The target is a DUF465 domain-containing protein from Sphingomonadales.

Target sequence: MKARIYKLNEYLQRVEERLSLEQQRKRPDGFALLHLRMLRLRIRNALTRAMARLSTPAVAAPQMQAG

Starting nanobody, numbered sequentially along the chain: QVQLVESGGGLVQAGGSLRLSCAASGFTESIFSMAWYRQAPGKEREWVAAIIISVGIIRYADSVKGRFTISRDNAKNTVYLQMNSLKPEDTAVYYCNVRTFDEDYGLSQYWGQGTQVTVSA

The two are predicted to dock like this:
Amino acid sequence: MKARIYKLNEYLQRVEERLSLEQQRKRPDGFALLHLRMLRLRIRNALTRAMARLSTPAVAAPQMQAG
Amino acid sequence: QVQLVESGGGLVQAGGSLRLSCAASGFTESIFSMAWYRQAPGKEREWVAAIIISVGIIRYADSVKGRFTISRDNAKNTVYLQMNSLKPEDTAVYYCNVRTFDEDYGLSQYWGQGTQVTVSA
């Protein structure tokens, strides 16, 4: 459970870094941007599902219990 | 195991047409995108066309826009590249590319072995 959340956050960070790099290019590839944005959405949705399985949906702030 | 089987390459005269196929099998993970790349002699591999499966969005490189059409047979996990109005500069090895996303294993990328397309002047 926590290992999956760690991995998903790592993947999300890699995607965000790739997005930032592509956006900084003089001629960003529109497909690359779209691809990375859709992938980011997919990873965020997976994170939401993984967080929901911890059974703490009422916690929206940094009040997460140690697991 | 995962397999990508490309077919449809060959020799054709300028102005002609070819249809490439890439059959994807052995995938249990969700396929995120399917794409075609090519590499001409003495040049770097370049992206040609792609489909983002989850949203059905299709994109083309400027050099092939209007001449090439990518399509997919959802029932067979097969992607096609219809190449019309072929030019000698389209001569290259064409590669099928598949990217998957697995919540546990992350991102994976797979390449086919390539199929040769030769366009004679």
């Amino acid at each position: 459970m926590k290992a999956r959340i760690y991995k998903l956050n790592e993947y999300l960070q890699r995607v965000e870094e790739r997005l930032s790099l592509e956006q900084q290019r003089k001629r960003p590839d529109g497909f690359a941007l779209l691809h990375l944005r859709m992938l980011r959405l997919r990873i965020r949705n997976a994170l939401t599902r993984a967080m929901a399985r911890l059974s703490t949906p009422a916690v929206a702030a940094p009040q997460m219990q140690a697991g | 195991q995962v397999q990508l089987v490309e077919s449809g390459g060959g020799l054709v005269q300028a102005g002609g047409s070819l249809r490439l196929s890439c059959a994807a099998s052995g995938f249990t993970e969700s396929i995120f995108s399917m794409a075609w790349y090519r590499q001409a002699p003495g040049k770097e591999r370049e992206w040609v066309a792609a489909i983002i499966i989850s949203v059905g969005i299709i994109r083309y490189a400027d050099s092939v826009k209007g001449r090439f059409t990518i399509s997919r047979d959802n029932a067979k996990n097969t992607v096609y590249l219809q190449m019309n109005s072929l030019k000698p500069e389209d001569t290259a090895v064409y590669y099928c590319n598949v990217r998957t996303f697995d919540e546990d294993y992350g991102l994976s990328q797979y390449w086919g072995q390539g199929t040769q397309v030769t366009v004679s002047a």

All structures here are computer models, and every effect on binding is predicted by scoring their interfaces rather than measured.

What happens when the binder takes F32→L in CDR1 together with G106→A in CDR3?

Prediction: The variant comes out behind the starting design, which remains the template, the best design so far on which each new variant is built. Neither settles into a reliable pose on the target, so contacts cannot explain the difference or apportion it between the substitutions.

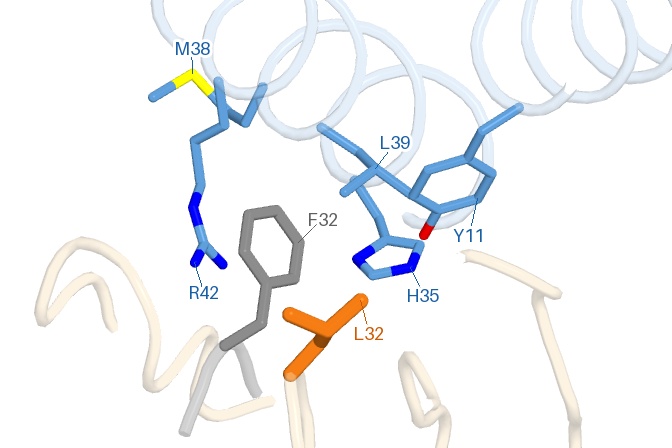
F32→L near target Y11, H35, M38, L39 and R42, with the old side chain in gray, the new one in orange and target residues in blue. Here and below, any dashes link polar atoms that lie close in one sampled model; the description keeps to bonds found in a majority of the models.

What does S30→R do in CDR1?

Prediction: It scores about level with the template and is not kept. A long, positive side chain replaces a small polar one, but the model still cannot place the binder with confidence.

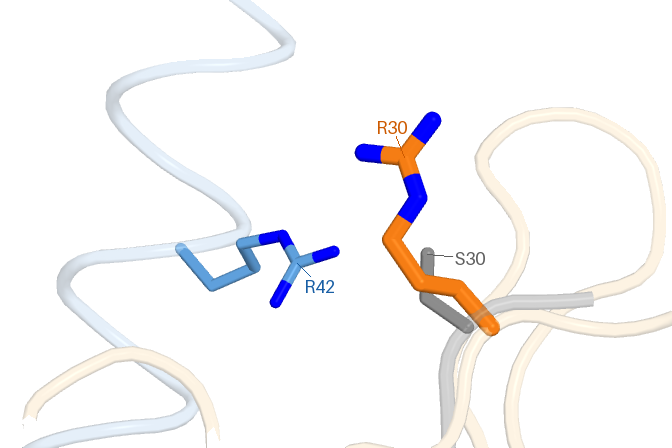
S30→R, shown with target R42.

How does R99→W in CDR3 fare?

Prediction: This substitution is expected to enhance affinity, and the variant becomes the template. Where there was no dependable pose, the binder's W99 now lies against target R18, H35 and L39. The broad indole ring probably suits these helical residues better than arginine, whose charge could be repelled by the target's R18.

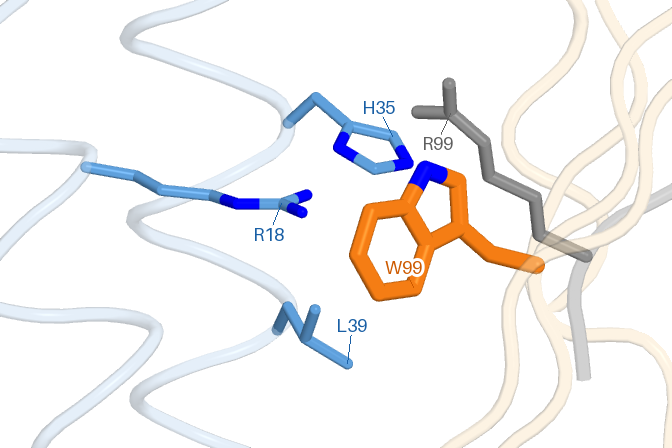
R99→W, shown with target R18, H35 and L39.

What follows from combining A35→G in CDR1 with L107→D in CDR3?

Prediction: The pair comes out far ahead in the prediction, and both substitutions enter the template. The binder's L107 rested on target Y11 and L39. D107 keeps the L39 contact while forming a salt bridge with R18 and a hydrogen bond to H35, a good chemical match for an acid. The binder's G35 only grazes target F31, where alanine had no steady contact.

The pose also shifts. Binder F32 gains target R42, S33 gains F31, and Y37 forms a hydrogen bond to D29. Meanwhile, binder I52 leaves target F31 and H35, and V55 loses its packing on M38. Charge pairing and extra room near F31 may both help, but their shares cannot be separated.

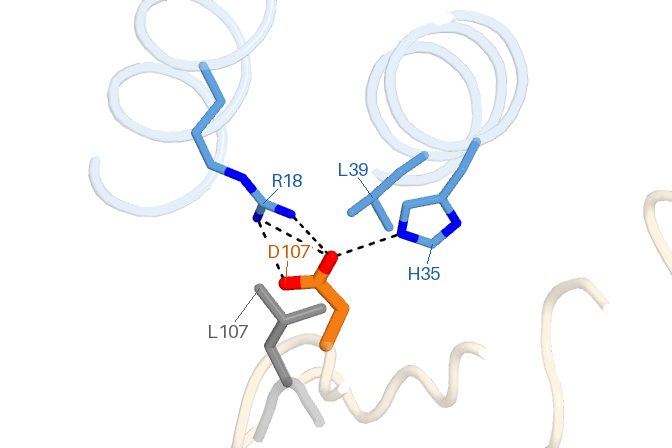
L107→D with target R18, H35 and L39, the old binder laid onto the new pose.

What is the effect of G106→R in CDR3?

Prediction: The variant is inferior by the score and is dropped. The binder's G106 hydrogen-bonds to target Y11 through its backbone, and arginine both bonds to and leans on that tyrosine. Elsewhere, binder Y105 gains target R42, I43 and A46, but F101 loses L39 and R42, and E103 loses its salt bridge to R4. The loop may depend on a backbone shape that glycine adopts most easily.

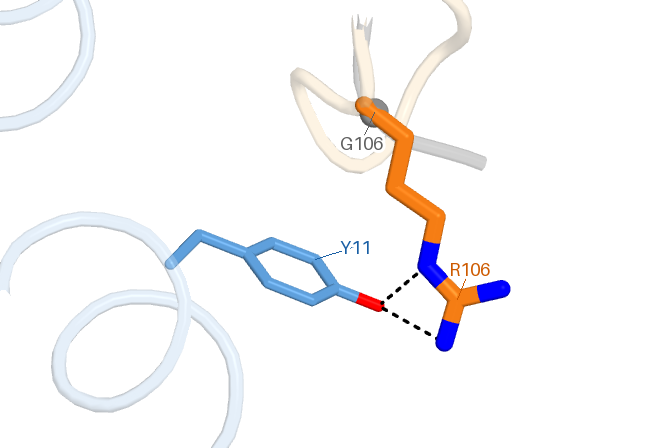
G106→R, shown with target Y11.

How does the design respond to S33→R in CDR1?

Prediction: Affinity is expected to fall sharply, so serine stays. Both side chains touch target F31 and hydrogen-bond to H35, but the surroundings change. Binder I52 and R59 pick up target F31 and I57 picks up L34, while framework residue Y37 loses its hydrogen bond to D29 and its packing on D29 and F31. Arginine's length probably forces the binder to sit differently.

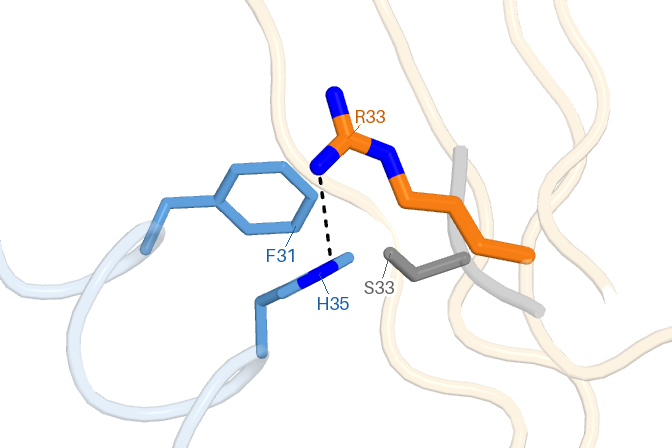
S33→R, shown with target F31 and H35.

What about G35→Y in CDR1 alongside F101→W in CDR3?

Prediction: This variant lands far behind the template and is discarded. In the template, binder G35 just brushes target F31, and F101 nestles against L39, R42 and I43. With both enlarged, no reliable pose remains. Crowding is a plausible cause, though either substitution could be responsible.

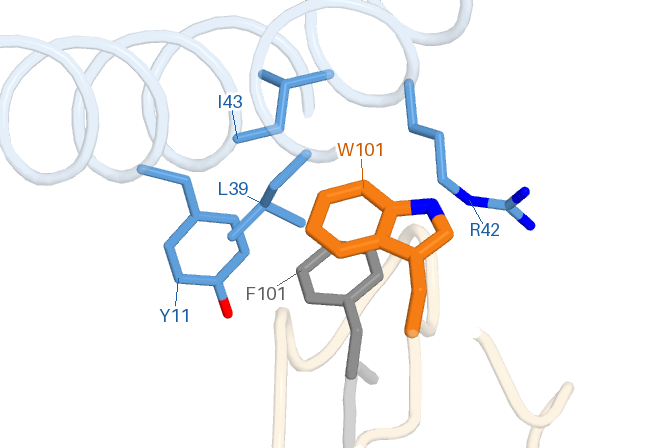
F101→W, shown with target Y11, L39, R42 and I43.

Where does G106→S in CDR3 leave the design?

Prediction: It is far inferior by the score, and glycine is retained. The backbone hydrogen bond from binder position 106 to target Y11 disappears, and serine finds no steady partner. Binder D104 takes over the salt bridge to target R4 from E103 and packs against Y11, while Y105 reaches R42. However, binder F101 loses target L39, and S33 loses its bond to H35. Since even a small side chain rearranges the loop, backbone geometry probably matters more here than size.

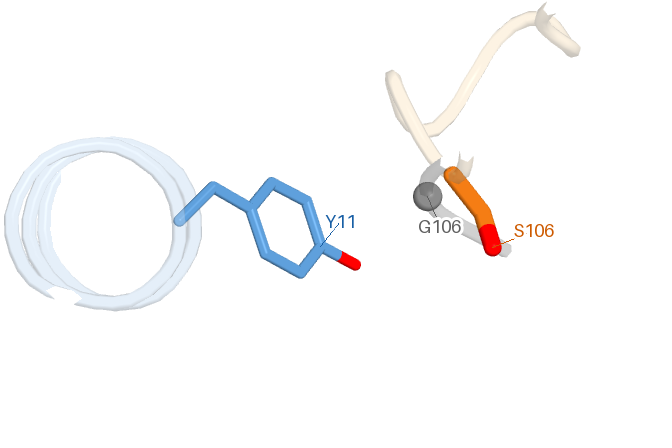
G106→S, shown with target Y11.

What does S33→T do in CDR1?

Prediction: The variant comes out ahead in the prediction and becomes the template. Like serine, the binder's T33 touches target F31 and hydrogen-bonds to H35, but it also packs against H35. The added methyl group seems to fill a little space while preserving the hydroxyl's role, without the disruption arginine caused.

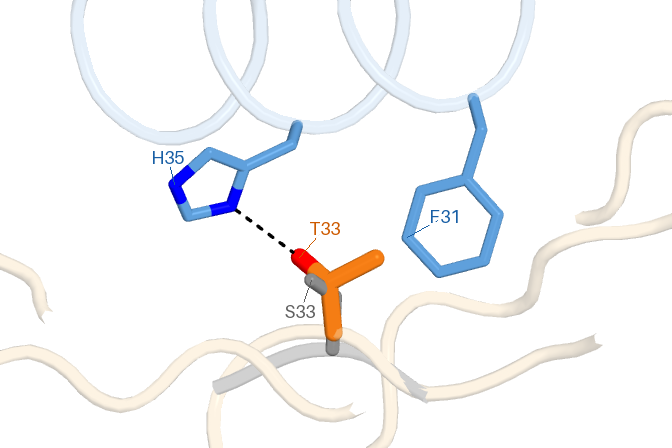
S33→T, shown with target F31 and H35.

How does F101→H in CDR3 compare?

Prediction: A large reduction in affinity is expected, and the substitution is rejected. The binder's phenylalanine covers target L39, R42 and I43. Histidine keeps L39 and R42 and adds packing and a hydrogen bond with Y11, but lets go of I43. A smaller, more polar ring is probably a poorer partner for this largely hydrophobic patch, even with the new bond.

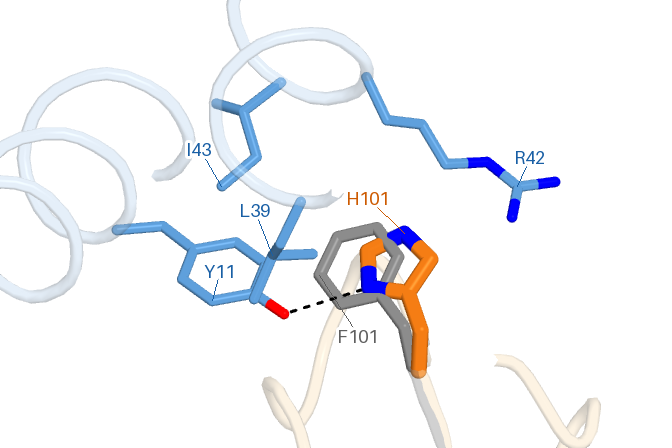
F101→H, shown with target Y11, L39, R42 and I43.

What is the effect of I52→T in CDR2?

Prediction: The score is essentially unchanged, and the template keeps isoleucine. Either residue rests on target L34 and M38, so a smaller branched side chain appears sufficient. Binder I57 gains a contact with target L34, while F101 loses one with I43.

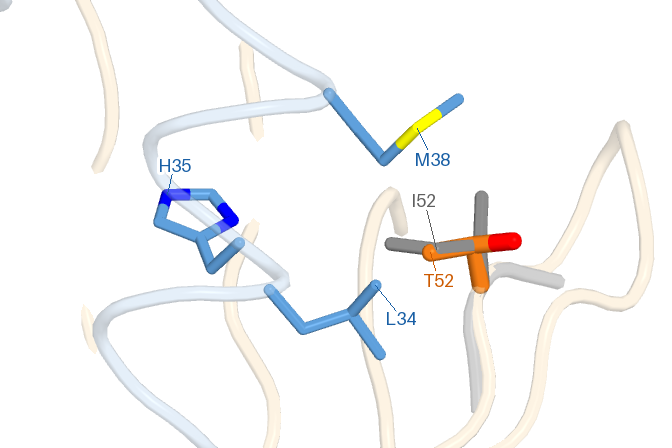
I52→T, shown with target L34, H35 and M38.

What comes of E103→L in CDR3?

Prediction: The variant comes out about even and is not adopted. The binder's glutamate forms a salt bridge with target R4, whereas leucine lies against I43 and A46. Hydrophobic packing apparently makes up for the lost charge pair.

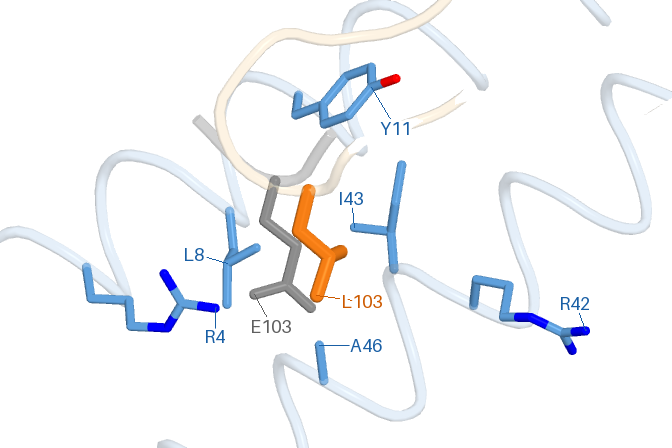
E103→L, shown with target R4, L8, Y11, R42, I43 and A46.

What happens when M34→S in CDR1 accompanies F101→H in CDR3?

Prediction: The combination falls far behind in the prediction and is set aside. Binder position 34 hardly reaches target F31 with either side chain. H101 again trades target I43 for Y11, and framework residue W47 loses its contact with target D29. F101→H was already very costly alone, so little can be concluded about M34→S.

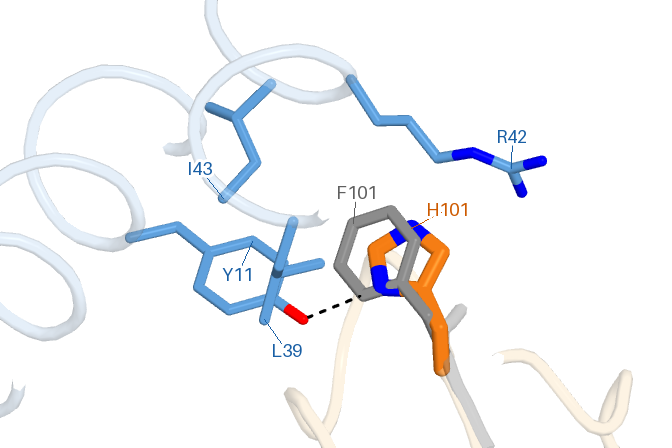
F101→H in the variant that also carries M34→S, shown with target Y11, L39, R42 and I43.

How does F101→H fare with D104→G, both in CDR3?

Prediction: The variant is inferior by the score, leaving the template as it is. H101 makes the same exchange of target I43 for Y11. The binder's D104 had a backbone hydrogen bond to Y11, while glycine only skims target K7, L8 and Y11. Binder W99 gains packing on target R18. The deficit is smaller than with F101→H alone, perhaps because a more flexible loop accommodates histidine better.

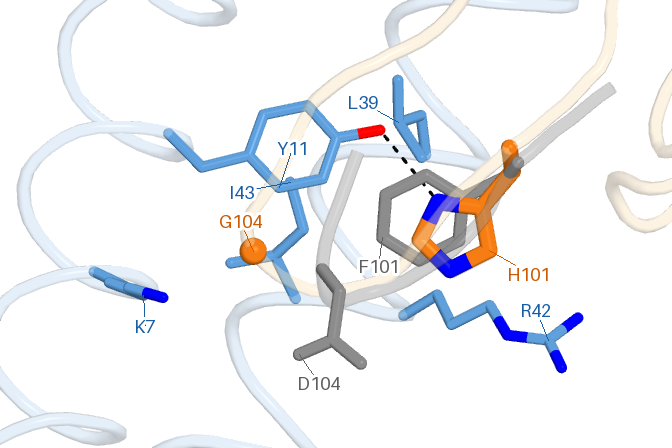
F101→H and D104→G, shown with target K7, Y11, L39, R42 and I43.

What does V55→D do in CDR2?

Prediction: Affinity is expected to stay about the same, and valine remains. Both side chains make only glancing contact with target M38. The position seems too peripheral for a new negative charge to matter.

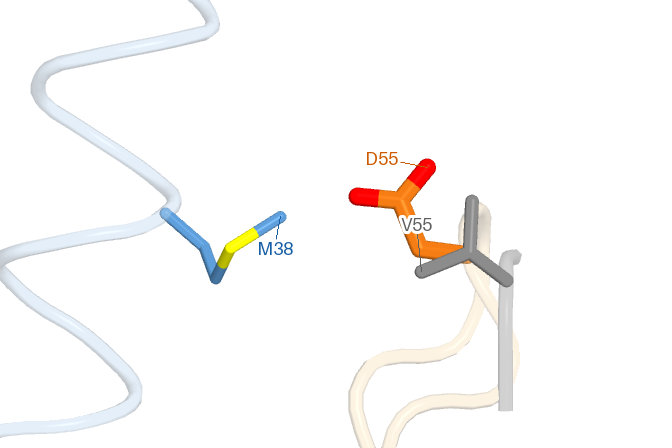
V55→D, shown with target M38.

What about I57→V in CDR2?

Prediction: It roughly ties with the template and is not carried forward. The binder's isoleucine packs against target M38, while the shorter valine only brushes L34 and M38. That contact probably contributes little.

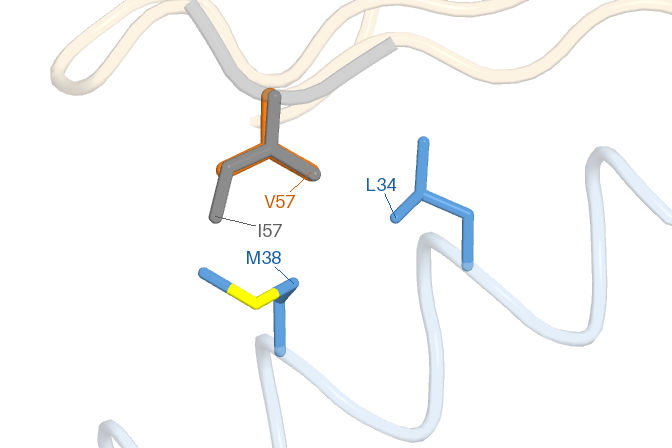
I57→V, shown with target L34 and M38.

How does the design respond to G35→N in CDR1?

Prediction: This variant comes out far behind, and glycine stays. Asparagine presses on target F31, which glycine scarcely touched, and binder E103 gains target A46. But binder T33 loses both its hydrogen bond and its packing with target H35, and Y37 loses its bond to D29. The added side chain probably occupies room that F31 needs, a reading also consistent with the variant containing G35→Y.

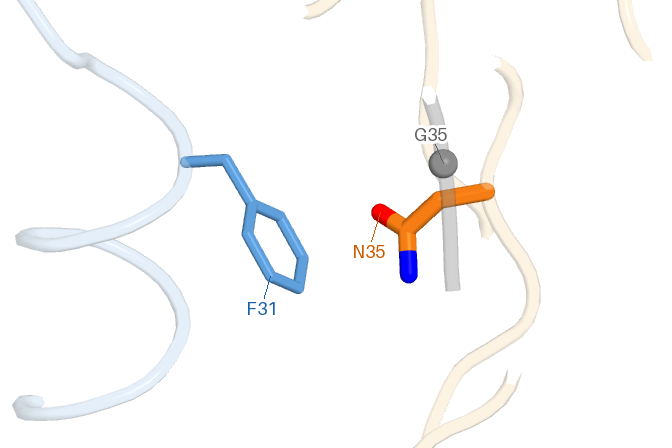
G35→N, shown with target F31.

What follows from pairing F101→H with D102→S in CDR3?

Prediction: The pair is expected to reduce affinity and is not kept. The binder's H101 bonds to target Y11 and rests on Y11 and L39, but lacks phenylalanine's contacts with R42 and I43. Position 102 stays at the fringe of Y11 with either residue. The loss is milder than with F101→H alone, which the contacts do not explain.

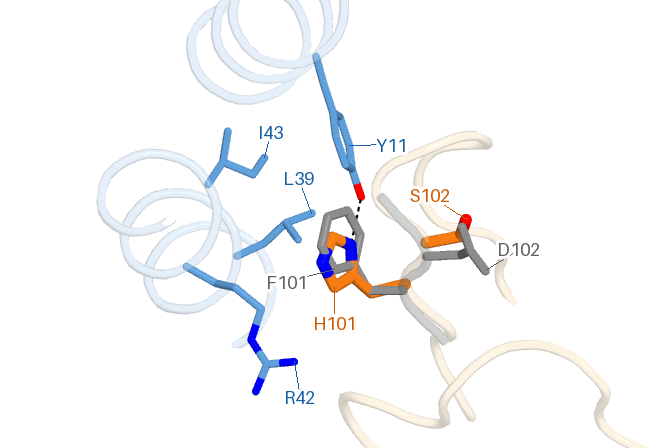
F101→H and D102→S, shown with target Y11, L39, R42 and I43.

What is the effect of D104→T in CDR3?

Prediction: The variant is on a par with the template by the score, so aspartate stays. Both residues hydrogen-bond to target Y11 through the backbone, which likely explains why the side chain's charge is dispensable.

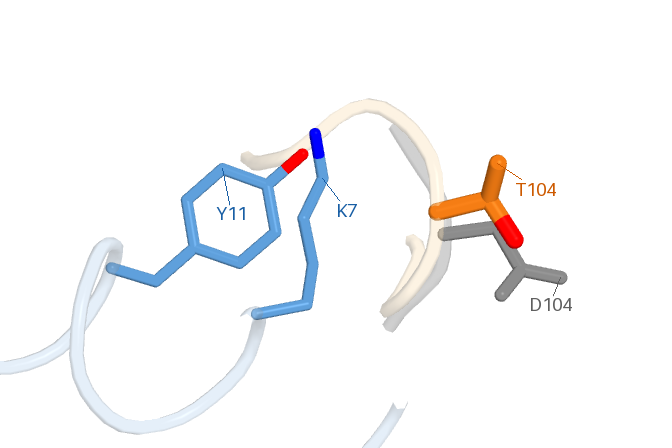
D104→T, shown with target K7 and Y11.

The best design overall carries S33→T, A35→G, R99→W and L107→D. It comes out far ahead of the starting nanobody in the prediction and has a confidently modelled interface.

Final sequence: QVQLVESGGGLVQAGGSLRLSCAASGFTESIFTMGWYRQAPGKEREWVAAIIISVGIIRYADSVKGRFTISRDNAKNTVYLQMNSLKPEDTAVYYCNVWTFDEDYGDSQYWGQGTQVTVSA

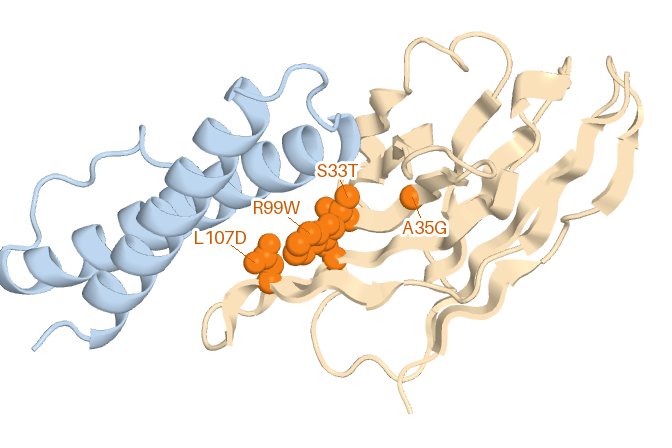
The whole final complex, with the target in pale blue, the binder in pale orange and the side chains that differ from the start as orange spheres.

The predictions favor a binder that surrounds target F31 and H35 without crowding them. That means a broad aromatic ring at binder position 99, a small hydroxyl-bearing residue at 33, preferably threonine, and glycine at 35. Framework residues Y37 and W47 meet the target's neighboring loop around D29, and Y37's hydrogen bond there is lost in some of the poorest variants.

Along the target's helices, the favored design places phenylalanine at binder position 101 against L39, R42 and I43, with F32 covering H35, M38, L39 and R42. Aspartate at 107 pairs with target R18 and H35, although its benefit is seen only together with A35→G. The backbone of binder residues 104 to 106 holds target Y11, and glycine is preferred at 106.

There is more freedom at binder positions 52, 55, 57, 103 and 104, where the single substitutions tried leave predicted affinity about level. The changes to avoid, by these predictions, are arginine at 33, bulkier residues at 35, histidine at 101 and a side chain at 106. Several of them make new contacts of their own, yet cost others that appear to matter more.